# A nanobody against a Hexamita inflata peptidylprolyl isomerase

A tryptophan on a surface loop is the landmark of this site on the peptidylprolyl isomerase of Hexamita inflata. Its large indole ring lies near a strand that offers both hydrophobic side chains and backbone hydrogen-bonding groups. The binder is a 112-residue nanobody, numbered sequentially rather than by an antibody scheme. All structures here are models, and every effect on binding is computed from them, not measured.

Target sequence: MISLILALQAEVVKTVVTEGNGVDYPKEGQMVTVDYIGILNNEEQIKVDTSEYGTALTIKLGQSWVMPGWDLCIAQMSLGEKAKCVIPNELTLGERFGKFDVIYEFTLTKIE

Starting nanobody: EVQLVESGGGLVQAGGSLRLSCVASGISVSNNNRAWYRQPPGNERDWVATINSGEATYADSVKGRFTVSRDNAKNTLYLQMNSLEPEDTATYYCWDFMYGIWGQGTLVTVSS

Co-folded model of the target and the binder:
């Protein structure tokens, strides 16, 4: 019962900022490339992460390379989409964000 | 406090070998996902290899030539590069997926 309750509370909330192509969605095991900006979901909205300096990150989706909130959010994005995702603290890698949820803005630039 | 420091780069002739090291400090090394990326002069940063829970995954362009390994006791990630080609010329960066940080990079130049 505890696991079911936590699962119901542990969702990402994705909001589309710029629509992607609406047809090409990445699947688990595919390599994806994203630009990202991460902000603490606090009053100050402190920037804590970014792909600035031309360092878009290529990852293998759904393989626990990254925090669970990334995998859940990026899987819902189509190619070219920019989206904001509110990631509950329990779906982060924990300690580095304190107790806060985080907001990531992703741009999905490539699916391989 | 949290740092990745790459070393072992240099000038090598085509067909040669180098071993790169990435020493981490200020973070726990056990089971953290780590990767090597490389940035050729004037180009974007490309994924090279990832180690996730002791399992290594490689970009197609380096399979069979490069080997990633980790020494948890020394807090160090290695990249063994064999059969080097001029196209391997790049600054090589270590990346930590949990902390979202890069090292400063180490330059590898492969001459023909």
């Amino acid at each position: 019962m505890i696991s079911l309750i936590l699962a119901l509370q542990a969702e990402v909330v994705k909001t589309v900022v710029t629509e992607g192509n609406g047809v090409d969605y990445p699947k688990e095991g595919q390599m994806v490339t994203v630009d990202y900006i991460g902000i603490l979901n606090n009053e100050e909205q402190i920037k804590v992460d970014t792909s600035e300096y031309g360092t878009a990150l290529t990852i293998k989706l759904g393989q626990s390379w990254v925090m669970p909130g990334w995998d859940l959010c990026i899987a819902q994005m189509s190619l070219g989409e920019k989206a904001k995702c509110v990631i509950p603290n329990e779906l982060t890698l924990g300690e580095r964000f304190g107790k806060f949820d985080v907001i990531y803005e992703f741009t999905l630039t490539k699916i391989e | 406090e949290v740092q990745l420091v790459e070393s072992g780069g240099g000038l090598v002739q085509a067909g040669g070998s180098l071993r790169l090291s990435c020493v981490a400090s200020g973070i726990s090394v056990s089971n953290n996902n780590r990767a090597w990326y490389r940035q050729p002069p004037g180009n974007e940063r490309d994924w090279v290899a990832t180690i996730n829970s002791g399992e290594a995954t490689y970009a197609d362009s380096v399979k069979g030539r490069f080997t990633v390994s980790r020494d948890n006791a020394k807090n160090t990630l290695y990249l063994q590069m064999n059969s080097l080609e001029p196209e391997d010329t790049a600054t090589y960066y270590c990346w930590d997926f949990m902390y979202g940080i890069w090292g400063q990079g180490t330059l590898v130049t492969v001459s023909s």

In the starting model, the target's tryptophan, Trp65, meets binder residues Asn33, Trp47, Thr50, Asn52 and Phe97. The strand carries target Leu57 and Thr58. Each candidate is made from and compared with the parent, the best design up to that point.

## Trp65, Leu57 and Arg96 of the target

The first candidate is T50V/Y99K. Binder Thr50, in CDR2, packs against target Trp65, while Tyr99, in CDR3, makes a backbone hydrogen bond to target Arg96. The pair underperforms by a wide margin in silico, and no reliable binding mode emerges. Valine removes a hydroxyl and lysine may bring positive charge near the arginine, but their effects cannot be separated.

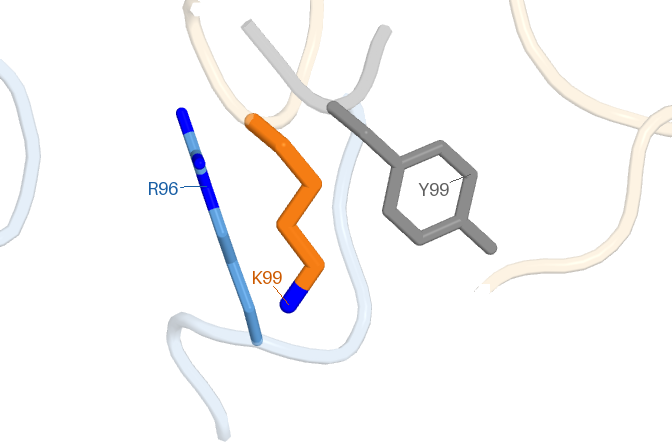
Y99K is shown near target Arg96, with the old side chain in gray, the new one in orange and target residues in blue. In every panel, a dashed line is a polar contact in that particular model; the description keeps to bonds found in a majority of the models.

W95I replaces a binder tryptophan in CDR3 that rests on target Leu57. Predicted binding is much weaker. The nanobody can no longer be placed with confidence, perhaps because a compact, branched side chain cannot supply the broad surface of the indole.

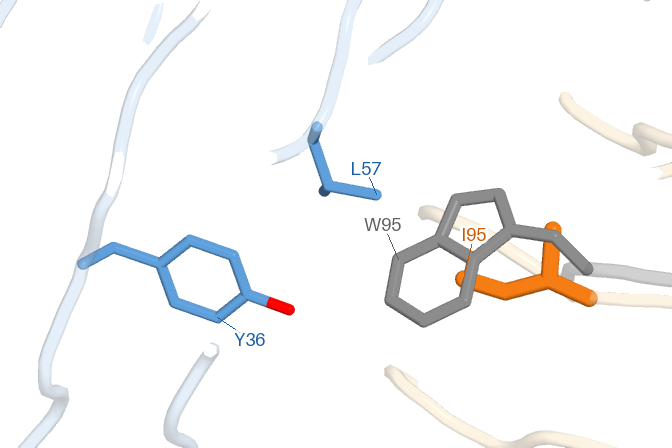
W95I is shown with target Tyr36 and Leu57.

G100F adds a ring in CDR3, where the binder's glycine only grazes target Asp49 and Arg96. This candidate is expected to be a stronger binder and becomes the parent. Phe100 packs against target Tyr36, Asp49 and Trp70, and binder Tyr37 gains contact with target Thr58, although the Tyr99 hydrogen bond to Arg96 disappears. The ring probably fills a partly aromatic recess that glycine leaves empty.

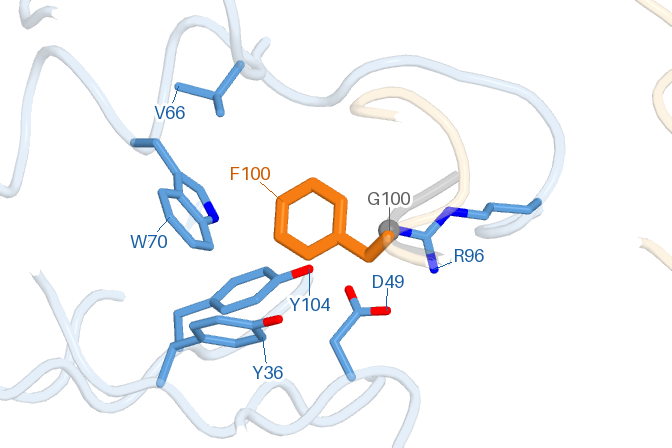
G100F is shown among target Tyr36, Asp49, Val66, Trp70, Arg96 and Tyr104.

F97M/F100I exchanges two CDR3 rings for aliphatic side chains. In the parent, Phe97 touches target Trp65 and Val66, and Phe100 touches Tyr36, Asp49 and Trp70. The combination is predicted to destabilize the complex severely, and it yields no trustworthy model. Both replacements are hydrophobic, so shape may matter at one or both positions.

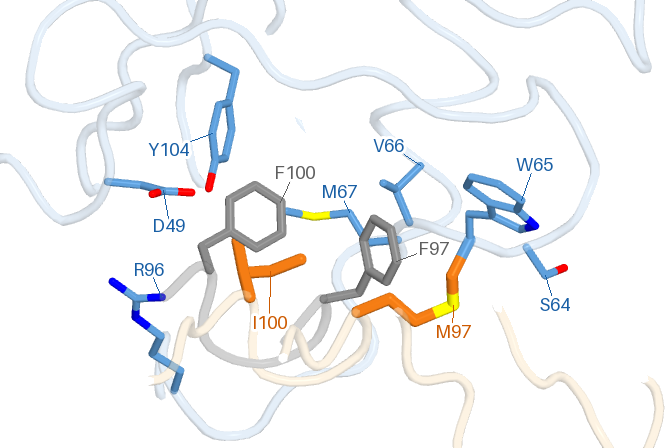
F97M/F100I is shown with target residues including Asp49, Trp65, Val66 and Arg96.

## CDR2 and the target's Gln63–Val66 loop

T50I enlarges the binder threonine that lies against target Trp65. The change is expected to hurt considerably. Ile50 still touches the indole, but binder Asn33 loses its hydrogen bond to the Trp65 backbone and Tyr37 loses contact with target Thr58. Binder Asp46 also comes close to the like-charged target Glu112. Extra bulk or the missing hydroxyl may shift how the nanobody sits.

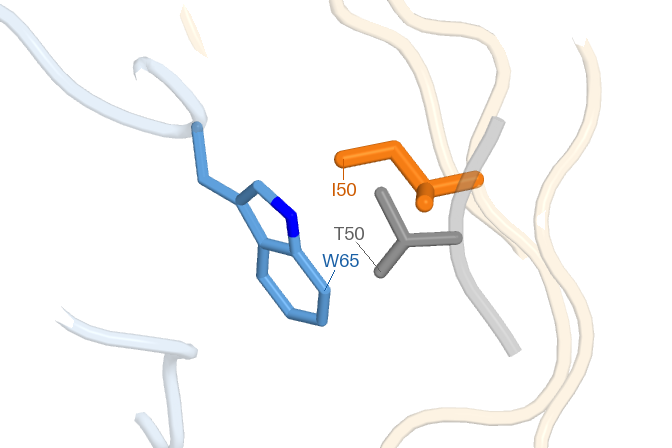
T50I is shown beside target Trp65.

F97H puts an imidazole in place of the binder's phenyl ring against target Trp65 and Val66. The candidate falls far below the parent in silico, with no dependable placement on the target. Histidine is aromatic but smaller and more polar, which probably suits this hydrophobic surface poorly.

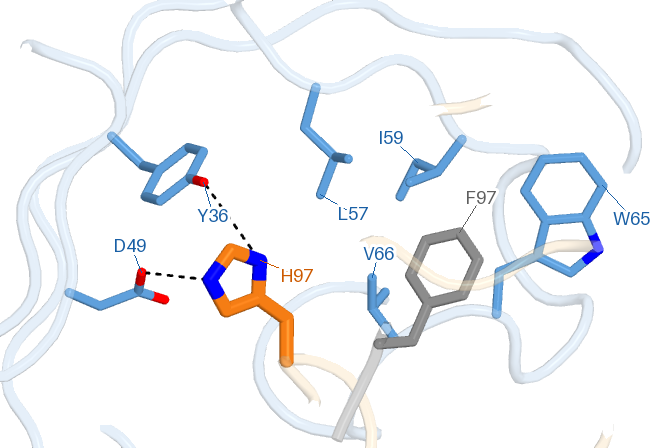
F97H is shown with target Tyr36, Asp49, Leu57, Ile59, Trp65 and Val66.

N52F alters a CDR2 asparagine that hydrogen-bonds to the backbone of target Gln63 and packs on Trp65. Predicted binding is essentially unchanged, and the parent is kept. Phe52 gives up both interactions and leans on target Ser64 instead. The new packing may offset the loss, or the original contacts may contribute little.

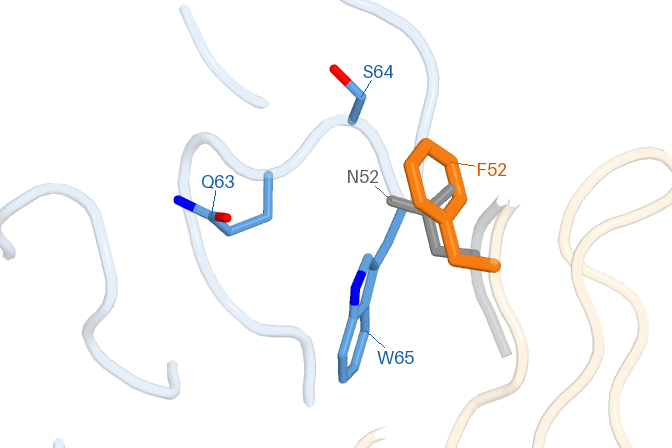
N52F is shown with target Gln63, Ser64 and Trp65.

F97M, this time alone, replaces the binder ring touching target Trp65 and Val66 with a flexible thioether chain. The candidate is expected to be a much weaker binder, and its position on the target is uncertain. Hydrophobicity without a flat ring appears insufficient here. This change could also account for the F97M/F100I result, leaving the effect of Ile100 unknown.

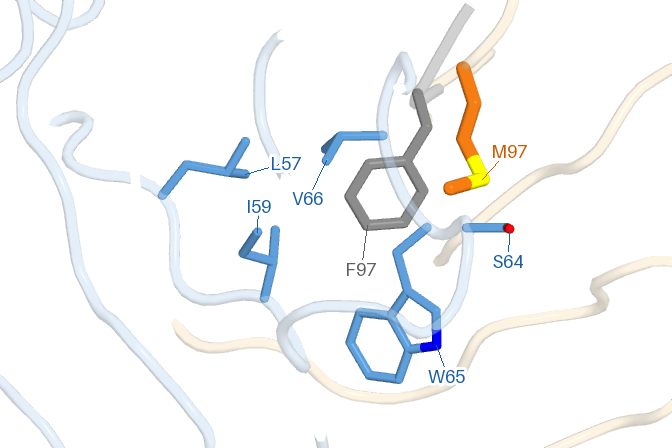
F97M is shown with target Leu57, Ile59, Ser64, Trp65 and Val66.

T57K introduces a long, charged side chain in CDR2, where binder Thr57 just brushes target Trp65. The change is predicted to be strongly destabilizing. Lys57 makes no persistent contact with the target, and the loss of so slight a touch does not explain the size of the effect.

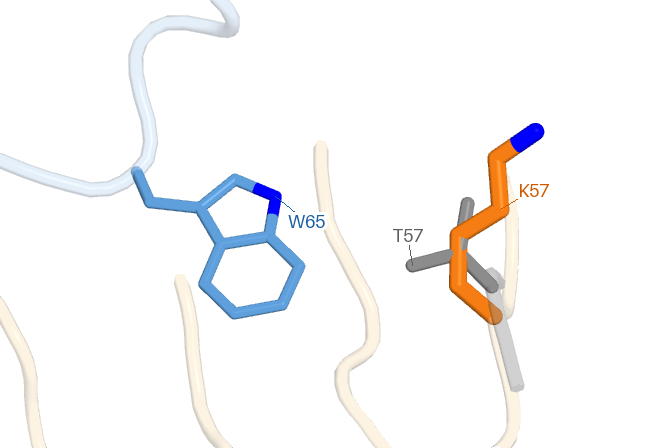
T57K is shown near target Trp65.

## CDR3 and the target's Leu57–Ile59 strand

F97E places a carboxylate where the binder's phenylalanine meets target Trp65 and Val66. It markedly underperforms the parent in silico, and no convincing complex forms. Glutamate lacks the ring, and burying its charge among nonpolar side chains is likely to be costly.

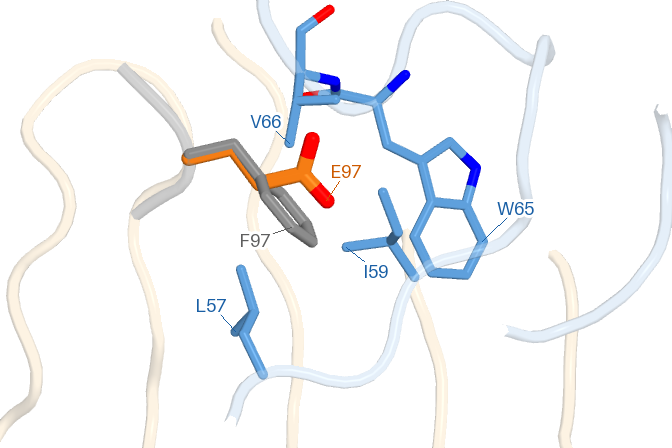
F97E, laid onto the parent's pose, is shown with target Leu57, Ile59, Trp65 and Val66.

F100W enlarges the binder ring that sits against target Tyr36, Asp49 and Trp70. Binding is predicted to be far weaker. Trp100 keeps those contacts, reaches target Leu57 and Val66, and hydrogen-bonds to Tyr36. Elsewhere, however, binder Asn33 loses its hydrogen bond to the Trp65 backbone, and binder Met98 loses its backbone hydrogen bond to target Arg96. The indole may be too large to fit without displacing its neighbors.

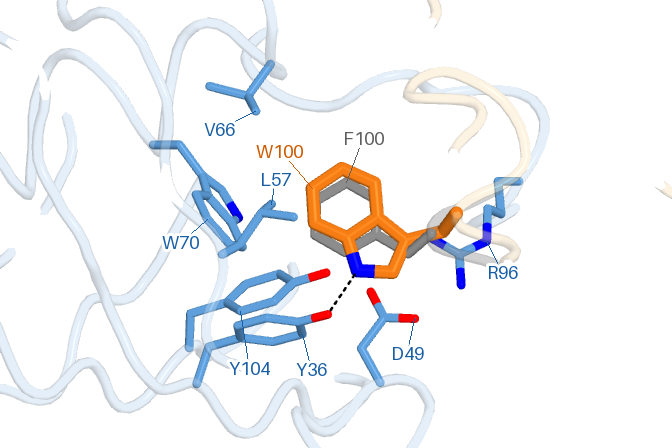
F100W is shown among target residues including Tyr36, Asp49, Leu57, Val66 and Trp70.

F97Y adds a hydroxyl to the binder ring that contacts target Trp65 and Val66. This candidate outperforms the parent in silico and replaces it. Tyr97 packs against target Leu57, Ile59 and Trp65 and hydrogen-bonds to the backbone of Thr58. Tyrosine probably succeeds by keeping a full-sized ring while placing a polar tip against the strand. In the binder's framework, Glu44 now touches target Gly54 and Arg45 forms a backbone-to-backbone hydrogen bond with it, while Tyr37 stops packing on Leu57 and Thr58. Binder Asn33 also gains packing on Trp65.

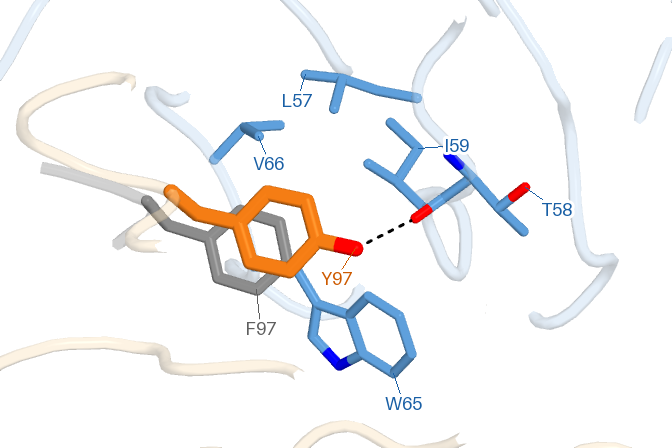
F97Y is shown with target Leu57, Thr58, Ile59, Trp65 and Val66.

M98L changes a CDR3 residue whose backbone hydrogen-bonds to target Arg96. The change is expected to be neutral and is not carried forward. Leu98 keeps the hydrogen bond and adds contact with target Leu93. A main-chain interaction is available to either residue, which may explain the tolerance.

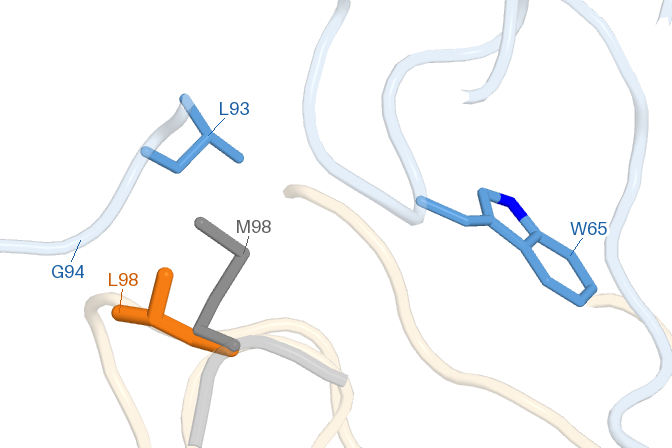
M98L is shown with target Trp65, Leu93 and Gly94.

## The binder surface around target Trp65

N31D/N33A alters two CDR1 asparagines. Binder Asn31 has no lasting target contact, whereas Asn33 packs on target Trp65 and hydrogen-bonds to the backbone of Ser64 and Trp65. The pair is predicted to stabilize the complex, and both changes pass into the new parent. Asp31 remains clear of the target, and Ala33 keeps the packing without the hydrogen bonds. A small side chain may fit the indole more comfortably, but the contacts do not clearly explain the gain, and neither change is tested alone.

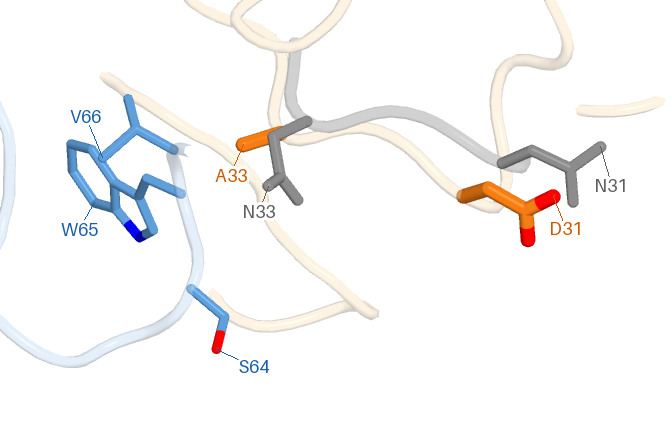
N31D/N33A is shown with target Ser64, Trp65 and Val66.

N52W/F100N makes one binder residue larger and another smaller and polar. Asn52 contacts target Trp65 and the Gln63 backbone, while Phe100 in this parent touches target Tyr36, Asp49, Leu57 and Trp70. The combination is expected to hurt greatly, and the modelled placement is unreliable. Since position 52 tolerates phenylalanine, loss of the Phe100 ring is a plausible cause, though crowding by Trp52 is not excluded.

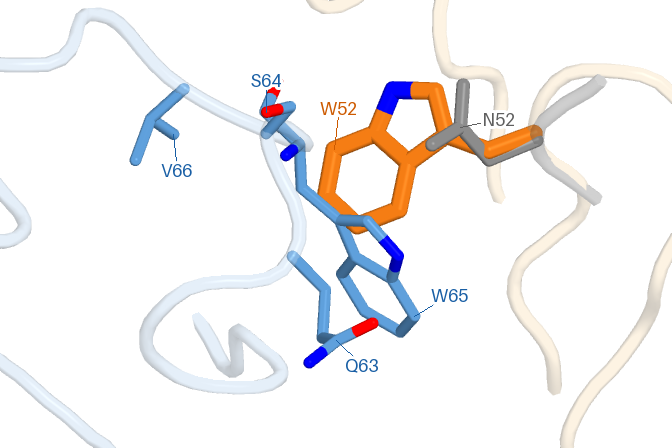
N52W, laid onto the parent's pose, is shown with target Gln63, Ser64, Trp65 and Val66.

A33L/W95Y enlarges the binder alanine on target Trp65 and shrinks the tryptophan on target Leu57. The result is expected to be a substantially weaker binder. Both new residues keep their partners, and binder Phe100 gains contact with target Met67. However, binder Glu44 and Arg45 lose their contacts with target Gly54, and Asn52 loses its hydrogen bond to target Gln63. Either change, or both, may tilt the nanobody away from these peripheral contacts.

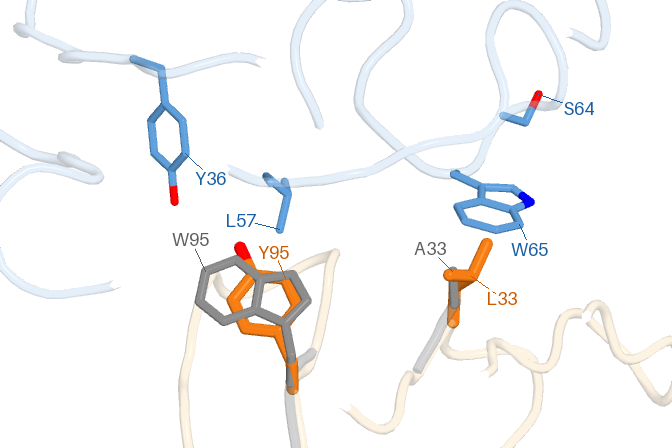
A33L/W95Y is shown with target Tyr36, Leu57, Ser64 and Trp65.

T50M substitutes a long, flexible side chain for the binder threonine against target Trp65. Predicted binding drops sharply, so the parent stands. Met50 still meets the indole and binder Phe100 reaches target Val66, but binder Thr57 loses the packing on Trp65 that it has in the parent. Together with the isoleucine and valine candidates, this suggests that threonine's compact, hydroxyl-bearing side chain is hard to replace.

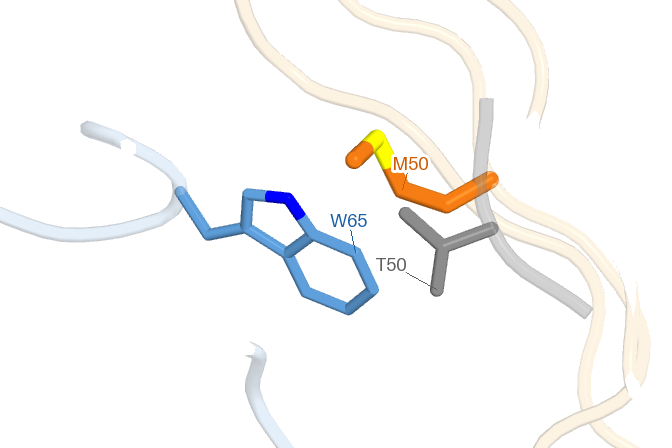
T50M is shown beside target Trp65.

## The complete interface

The best design carries N31D/N33A/F97Y/G100F. It far outperforms the starting nanobody in silico, and its interface is modelled with confidence.

Final nanobody: EVQLVESGGGLVQAGGSLRLSCVASGISVSDNARAWYRQPPGNERDWVATINSGEATYADSVKGRFTVSRDNAKNTLYLQMNSLEPEDTATYYCWDYMYFIWGQGTLVTVSS

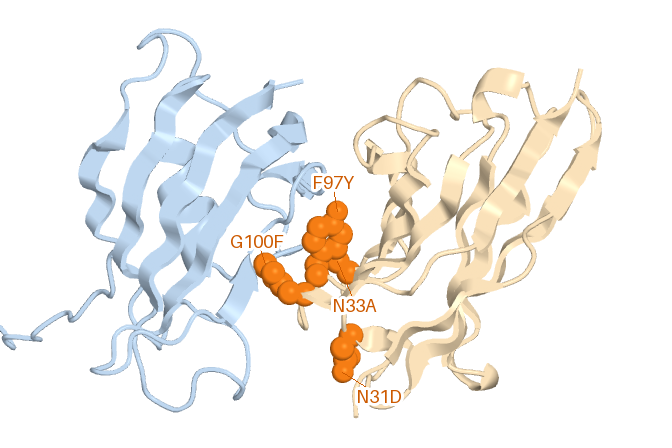
The final complex is shown with the target in pale blue, the binder in pale orange and the side chains that differ from the start as orange spheres.

The predictions favor a binder that surrounds target Trp65 and lays aromatic rings along the Leu57 strand. Binder position 97 links these features and is best served by tyrosine, which packs on both and hydrogen-bonds to the target's Thr58 backbone. Position 100 favors phenylalanine against target Tyr36, Asp49 and Trp70, and position 95 favors tryptophan over Leu57.

Beside Trp65, the models favor compact binder residues: threonine at 50 and 57, and alanine at 33, with the caveat that Ala33 is seen only together with Asp31. Positions 52 and 98 each tolerate a hydrophobic replacement. The binder's framework completes the interface, with Trp47 on target Met31, Thr58 and Trp65, Trp102 on Leu57, Tyr37 bonded to the Thr58 backbone, and Glu44 and Arg45 at Gly54.

The changes to avoid, on these predictions, are methionine, histidine or glutamate at binder position 97, isoleucine at 95, larger hydrophobic residues at 50, lysine at 57 and tryptophan at 100. A side chain that gains local contacts can still weaken predicted binding, apparently by disturbing the fit elsewhere.